A nanobody against an F-93 winged-helix protein

The target is an F-93 winged-helix domain-containing protein from Halobacteria, possibly a single domain of it. All structures and outcomes here are computed predictions, and none comes from an experiment.

Target sequence: MALVDERKVQVLDYIHDNEPITGYDIASDKDNDIDYTQSYIYDVLGELEDEGMIEVADREPEGRKRVHYQLTENGRLLLEALDRIDP

Starting nanobody: QVQLQESGGGLVQAGGSLRLSCAASGSIFSNSIFGWYRQAPGKLRELVAAITNVGVIYYADSVKGRFTISRDNAKNTVYLQMNSLKAEDTAVYYCNAIRSAGGERVRYWGQGTQVTVSS

Structure prediction before any mutation:
């Protein structure tokens, strides 16, 4: 059973405001509203991707080859139900 | 025409249980996130629980461990099982669906069902 809790909602909110964005950028932003350690954010991103709430938007072709995430339509629908975003 | 129909509300003693049902048309059901909202007199409407078309679930902190949202795809119905009811759960409960089609998001509301928890 896949459960999206408040910490996952915080990550979805952040991605909505900054997409497309890398996990490195989310984990490195010390001023974001996400109330977790950097190492835990990578675990949350993996769970959100497995749950179908976020998806890879782009992959950097060279360098560190980081992936950029964006919300899926299901991720946007959940945030709308929570009154976090407008249609 | 009613596109979402709630049922199952009523009067119940504190500590008791109720199950709410939300019947939807098949076209609404298959591609929607469903939410149960509640509104008590003089208060803002709040999301209680939500379930996506793939079974990902959210609960408000105030109901975690007491309420369970589920969906029955064969009956095009979403349920809210409410256990360990408290006086503060007294409200009108609304079913809501948000469906995405053609780049537009469309929201549907039911008419509501009253839940009253007595001491």
């Amino acid at each position: 059973m896949a459960l999206v809790d408040e910490r996952k909602v915080q990550v979805l909110d952040y991605i909505h405001d900054n997409e497309p964005i890398t996990g490195y950028d989310i984990a490195s932003d010390k001023d974001n509203d996400i109330d977790y350690t950097q190492s835990y954010i990578y675990d949350v991103l993996g769970e959100l991707e497995d749950e179908g709430m976020i998806e890879v938007a782009d992959r950097e072709p060279e360098g560190r080859k980081r992936v950029h995430y964006q919300l899926t339509e299901n991720g946007r629908l959940l945030l709308e139900a929570l009154d976090r975003i407008d249609p | 025409q009613v596109q979402l129909q709630e049922s199952g509300g009523g009067l119940v003693q504190a500590g008791g249980s109720l199950r709410l049902s939300c019947a939807a048309s098949g076209s609404i059901f298959s591609n929607s996130i469903f939410g149960w909202y509640r509104q008590a007199p003089g208060k803002l409407r709040e999301l209680v629980a939500a379930i996506t078309n793939v079974g990902v679930i959210y609960y408000a902190d105030s109901v975690k461990g007491r309420f369970t949202i589920s969906r029955d795809n064969a009956k095009n119905t979403v349920y809210l099982q409410m256990n360990s009811l408290k006086a503060e759960d007294t409200a009108v409960y609304y079913c809501n669906a948000i469906r995405s089609a053609g780049g537009e998001r469309v929201r549907y509301w039911g008419q509501g069902t009253q839940v009253t928890v007595s001491s």

Each chain is numbered sequentially, without an antibody numbering scheme. In the starting model, the binder's CDR2 runs beside the target's N-terminus, where Ile57 forms backbone hydrogen bonds with target Ala2 and Val4. Binder Ile33, Leu47, Tyr58 and Ile98 cover a nonpolar helical patch that includes target Leu77, Leu78, Ala81 and Leu82. The framework's Tyr37 hydrogen-bonds to the backbone of target Ala81, and CDR3 reaches target Glu73 and Glu80. Each round alters the best design so far, called the parent.

1. R105L, in CDR3, leaves predicted binding about the same, and the parent stays. Arginine forms a salt bridge with target Glu80, hydrogen-bonds to the Asp86 backbone and touches Leu77 and Pro87. Leucine keeps only the packing with Leu77 and Glu80, while binder Ile33 and Asn53 gain contacts with target Asn74. The salt bridge appears dispensable, or its loss is offset.

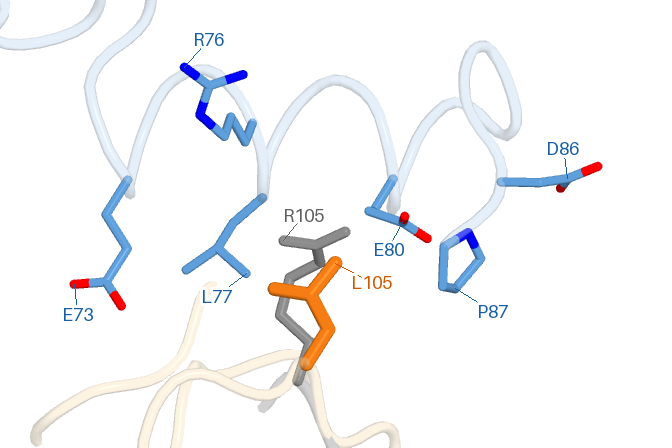
R105L near target Leu77, Glu80 and Asp86, with the old side chain gray, the new one orange and target residues blue. In every panel, a dashed line is a polar contact in that particular model; the discussion ignores those that don't recur across predictions.

2. With I33Y in CDR1 and R107K in CDR3, predicted binding is much weaker, and both are discarded. In the parent, Ile33 rests against target Leu77 and Leu78, and Arg107 hydrogen-bonds to the Glu80 backbone. The variant cannot be placed reliably on the target. Tyrosine may crowd the leucines, but the lysine could also be responsible.

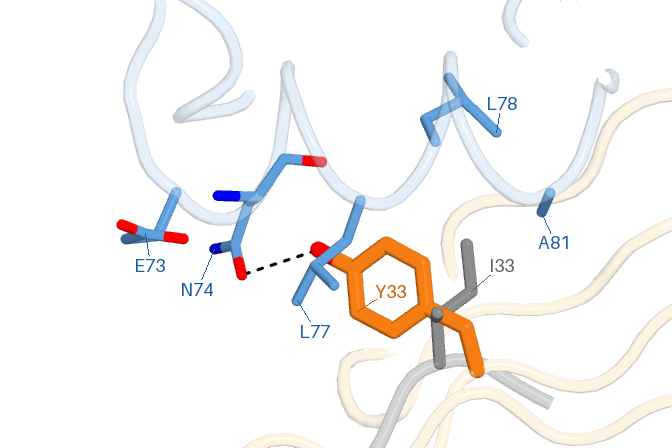
I33Y beside target Asn74, Leu77 and Leu78.

3. Y58E, in CDR2, is expected to hurt severely and is dropped. The tyrosine lies against target Val9 and Leu82, whereas glutamate yields no trustworthy model of the complex. Replacing a ring with a carboxylate probably removes packing and puts a charge on a nonpolar surface.

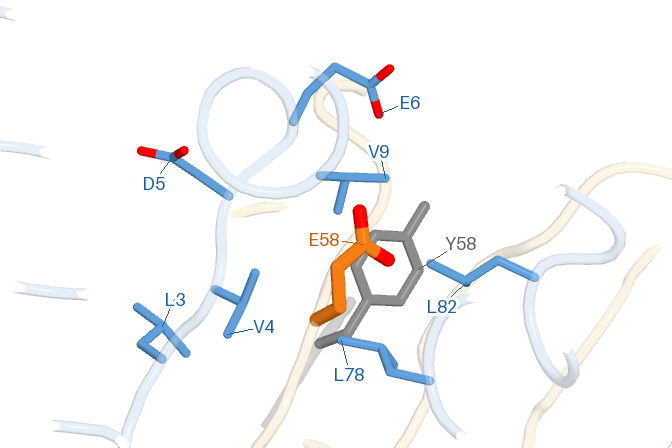
Y58E with target Glu6, Val9 and Leu82.

4. The Y58W variant is predicted to bind better and becomes the parent. Tryptophan keeps the contact with target Leu82 but not that with Val9, and binder Asn53 gains a hydrogen bond to target Asn74. The broader ring may cover the nonpolar surface more effectively, though the contacts alone do not establish this.

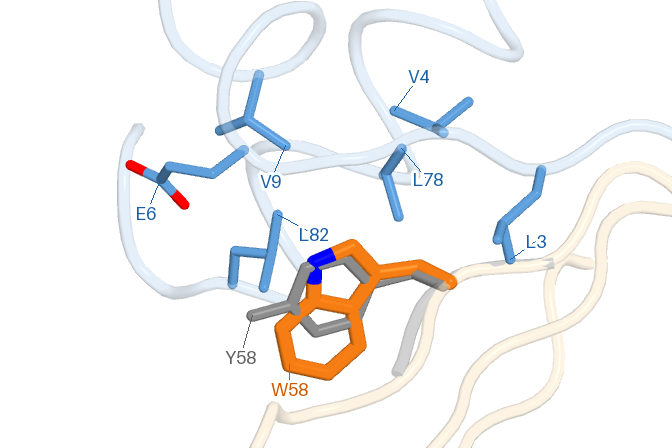
Y58W with target Val9, Leu78 and Leu82.

5. After W58V, predicted binding is far weaker, so tryptophan remains. The ring's contact with target Leu82 gives way to a complex with no well-defined arrangement. Since valine is also nonpolar, the position seems to need the reach and flat face that tyrosine and tryptophan share.

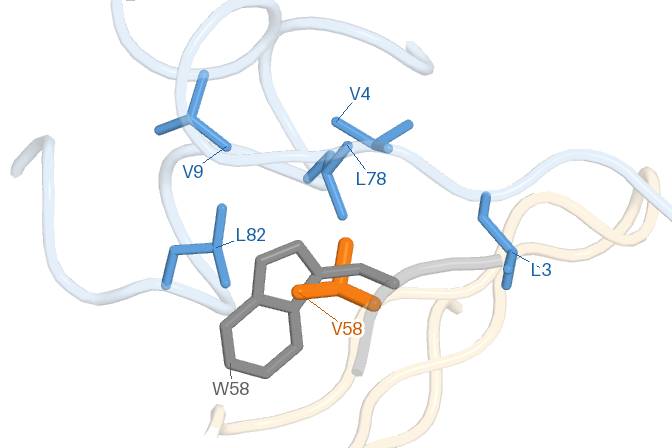
W58V near target Val9, Leu78 and Leu82.

6. Together, I33D and the CDR2 substitution V56T are expected to hurt greatly, and neither is kept. Ile33 meets target Leu77 and Leu78, and Val56 meets Ala2 and Glu51, but the variant has no dependable placement. Both substitutions add polarity. Burying aspartate against two leucines is the likelier cost, although the effects are not separated.

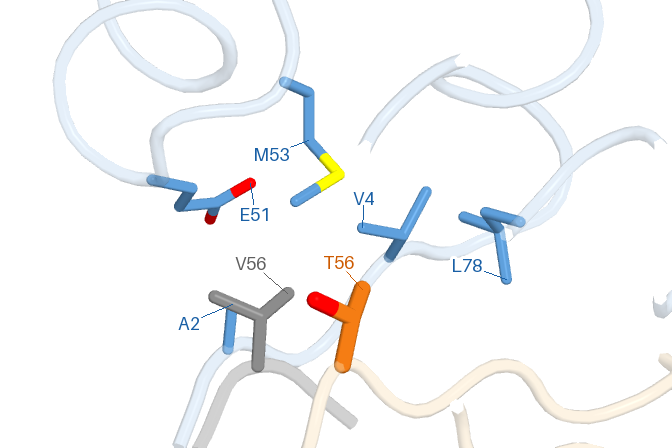
V56T among target Ala2, Val4, Glu51 and Met53.

7. Combining N53G in CDR2 with R107G makes predicted binding weaker, and the parent stands. Asn53 hydrogen-bonds to target Asn74, while Arg107 bonds to the Glu80 backbone and, in this parent, forms a salt bridge with Asp83. Neither glycine holds a lasting contact, and binder Arg105 loses its bond to target Asp86. Binder Val56 newly touches target Val4, which apparently does not make up for the missing polar links.

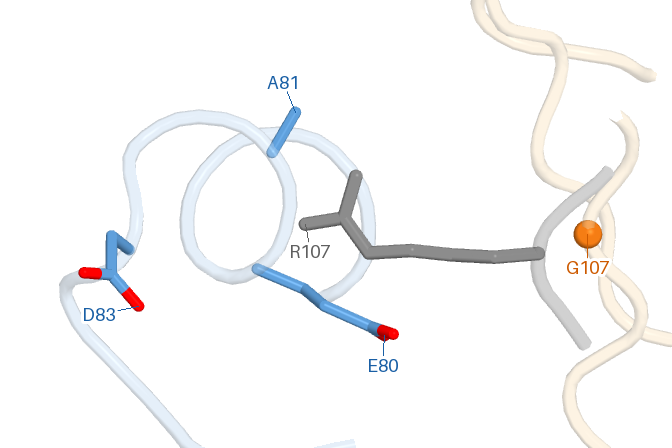
R107G beside target Glu80, Ala81 and Asp83.

8. N53H with R107H is predicted to bind far worse and is set aside. No convincing complex emerges to show whether the links to target Asn74, Glu80 and Asp83 survive. Histidine is shorter than arginine and mostly uncharged, and it is bulkier than asparagine, so either position could be at fault.

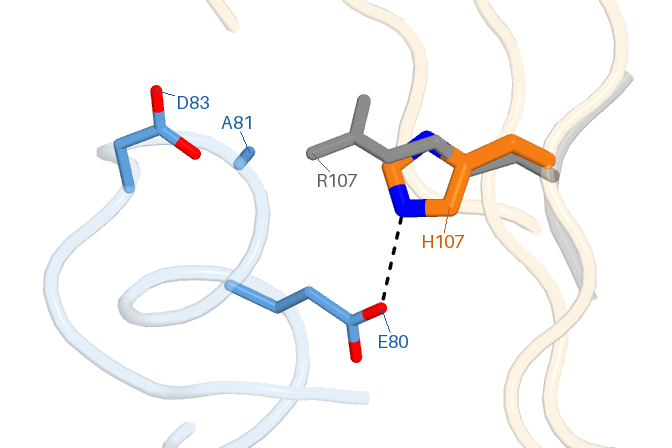
R107H beside target Glu80, Ala81 and Asp83.

9. Predicted binding is stronger with V54L and I57V, both in CDR2, and the pair is carried forward. Val54 only grazes target Glu51 and Asn74, and leucine extends this light contact to Gly52. Val57 does what isoleucine did, lying against target Met1 and Leu3 and pairing its backbone with Ala2 and Val4. Such small differences do not explain the gain or assign it to either substitution.

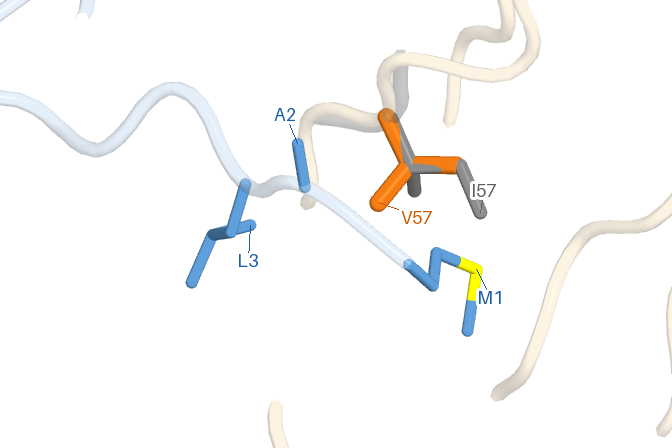
I57V alongside target Met1, Ala2 and Leu3.

10. A50L, at the edge of CDR2, and the reversion V57I are together expected to hurt, so both are rejected. Ala50 only brushes target Leu78, whereas leucine presses against Leu78 and Leu82. Position 57 keeps its contacts and binder Val56 gains target Val4, but binder Ile98 loses target Ala81. The added bulk may shift the binder on the helix, though the reversion may also contribute.

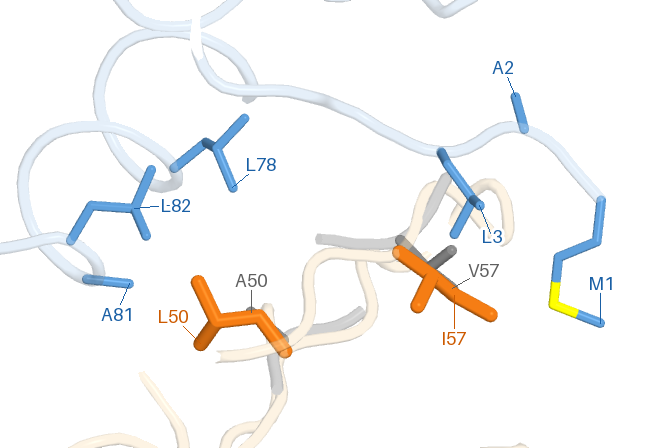
V57I and A50L with target Met1, Ala2, Leu3, Leu78 and Leu82.

11. With L54I alone, predicted binding is weaker, and leucine is retained. Isoleucine still skims target Glu51 and Asn74 but no longer reaches Gly52. The two side chains are isomers, so shape probably matters here, with branching next to the backbone being less suitable.

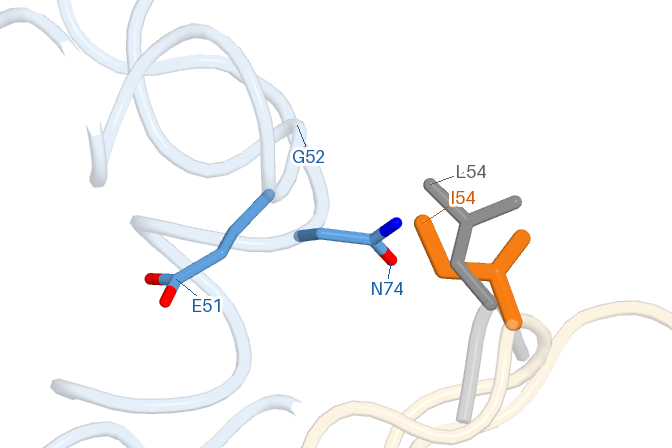
L54I near target Glu51, Gly52 and Asn74.

12. Y59F in CDR2 and R105M make no appreciable difference to predicted binding, and the parent is unchanged. Phenylalanine meets target Leu3 as tyrosine does, suggesting that the ring supplies this contact. Methionine gives up arginine's salt bridge and hydrogen bond and lies along target Arg76, Leu77, Glu80 and Ile85, while binder Ile33 gains target Asn74. Again, position 105 seems able to do without a charge.

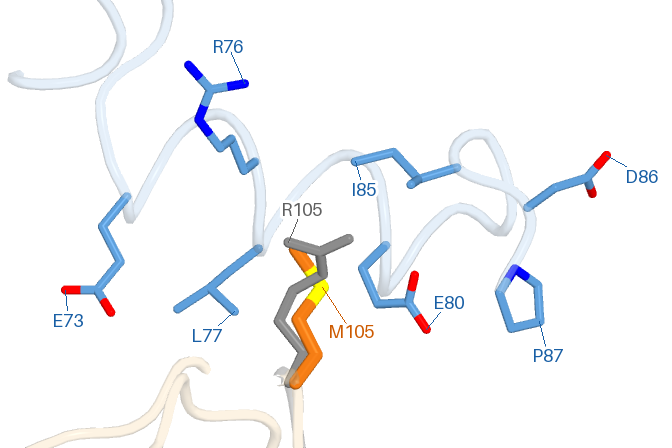
R105M with target Arg76, Leu77, Glu80 and Ile85.

13. A variant with A50V and the CDR3 substitution S100V is predicted to bind worse and is not pursued. Val50 makes fuller contact with target Leu78, and binder Val56 gains target Val4, but binder Leu47 loses target Ala81. Val100 still touches target Glu73 but cannot form serine's hydrogen bond. Either the missing bond or crowding at position 50 could account for the decline.

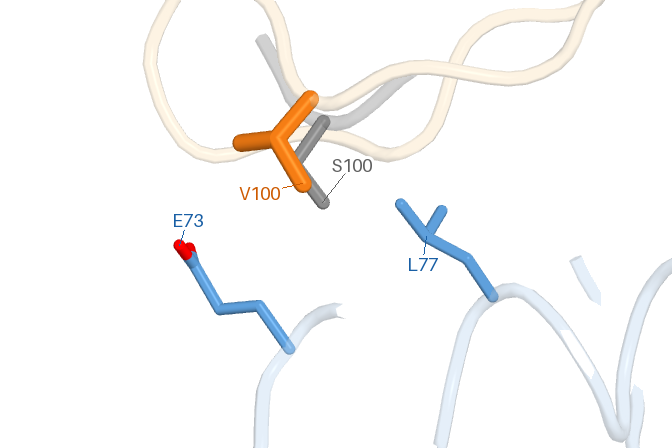
S100V near target Glu73 and Leu77.

14. I98L and R105S, both in CDR3, are expected to help, and this design becomes the parent. Leu98 keeps isoleucine's contacts with target Leu77, Glu80 and Ala81. Ser105 replaces arginine's wider network with a hydrogen bond to Glu80. Binder Ile33 and Thr52 now meet target Asn74, while binder Arg107 loses its salt bridge to target Asp83. The binder may settle more comfortably against the helix, but neither substitution can be credited alone.

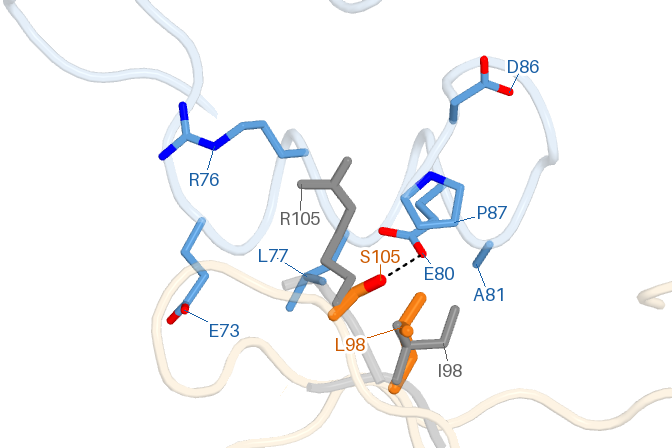
R105S and I98L with target Leu77, Glu80 and Ala81.

15. When N53R accompanies W58V, predicted binding is much weaker, and the parent is kept. The parent's Asn53 bonds to target Asn74 and its Trp58 covers Leu82, while the variant's position on the target is uncertain. W58V alone has a similar effect in round 5, so little can be concluded about the arginine.

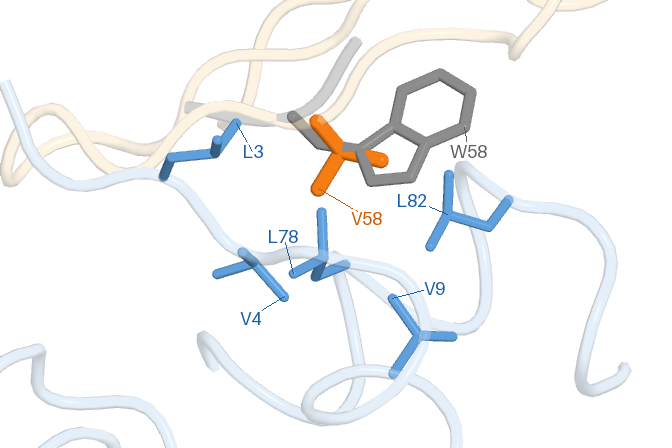
W58V with target Val4, Val9 and Leu82.

16. L54M with the CDR3 substitution R99V is expected to hurt, and neither is adopted. Methionine sits more firmly against target Glu51 and Gly52, while Val99 loses arginine's slight contact with Leu77. Binder Ile33 and Thr52 lose target Asn74, and binder Ser100 trades its packing with target Glu73 for Leu77. A closer fit at one point may come at the expense of the neighboring loops.

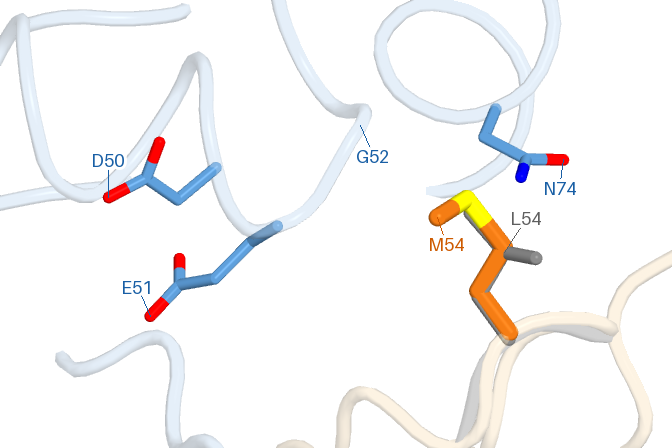
L54M near target Glu51, Gly52 and Asn74.

The best design overall is that of round 14, carrying V54L, I57V, Y58W, I98L and R105S. Its interface is modelled with confidence, and its predicted binding is far stronger than that of the start.

Final nanobody: QVQLQESGGGLVQAGGSLRLSCAASGSIFSNSIFGWYRQAPGKLRELVAAITNLGVVWYADSVKGRFTISRDNAKNTVYLQMNSLKAEDTAVYYCNALRSAGGESVRYWGQGTQVTVSS

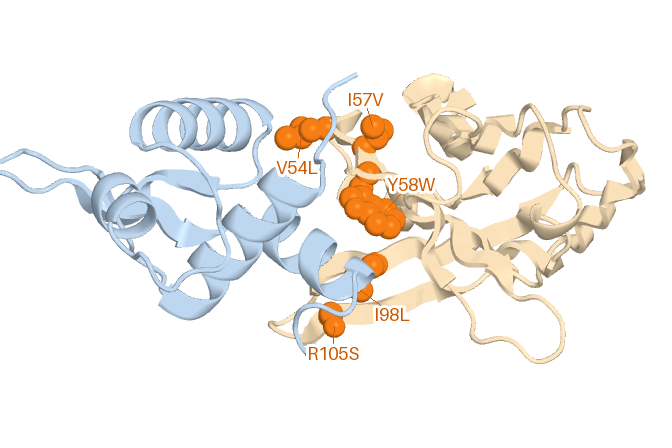
The final complex, with the target pale blue, the binder pale orange and side chains that differ from the start as orange spheres.

For this target, the predictions favor nonpolar cover over the helix bearing Leu77, Leu78, Ala81 and Leu82. The clearest preference is for a large aromatic at binder position 58, with tryptophan ahead of tyrosine and both far ahead of valine or glutamate. Aliphatic Ile33, Leu47 and Leu98 complete the cover, and Tyr37 bonds to the helix backbone. Along the target's N-terminus, the favored binder pairs its backbone at Val57, flanked by Val56 and an aromatic ring at 59.

At the rim, the predictions prefer leucine to isoleucine at binder position 54. The best design also has small polar residues there: Thr52 and Asn53 facing target Asn74, Ser100 facing Glu73 and Ser105 facing Glu80, where a salt bridge appears unnecessary. On the weaker evidence of paired substitutions, they argue against enlarging Ala50, putting a ring or a charge at position 33, and replacing Asn53 or Arg107.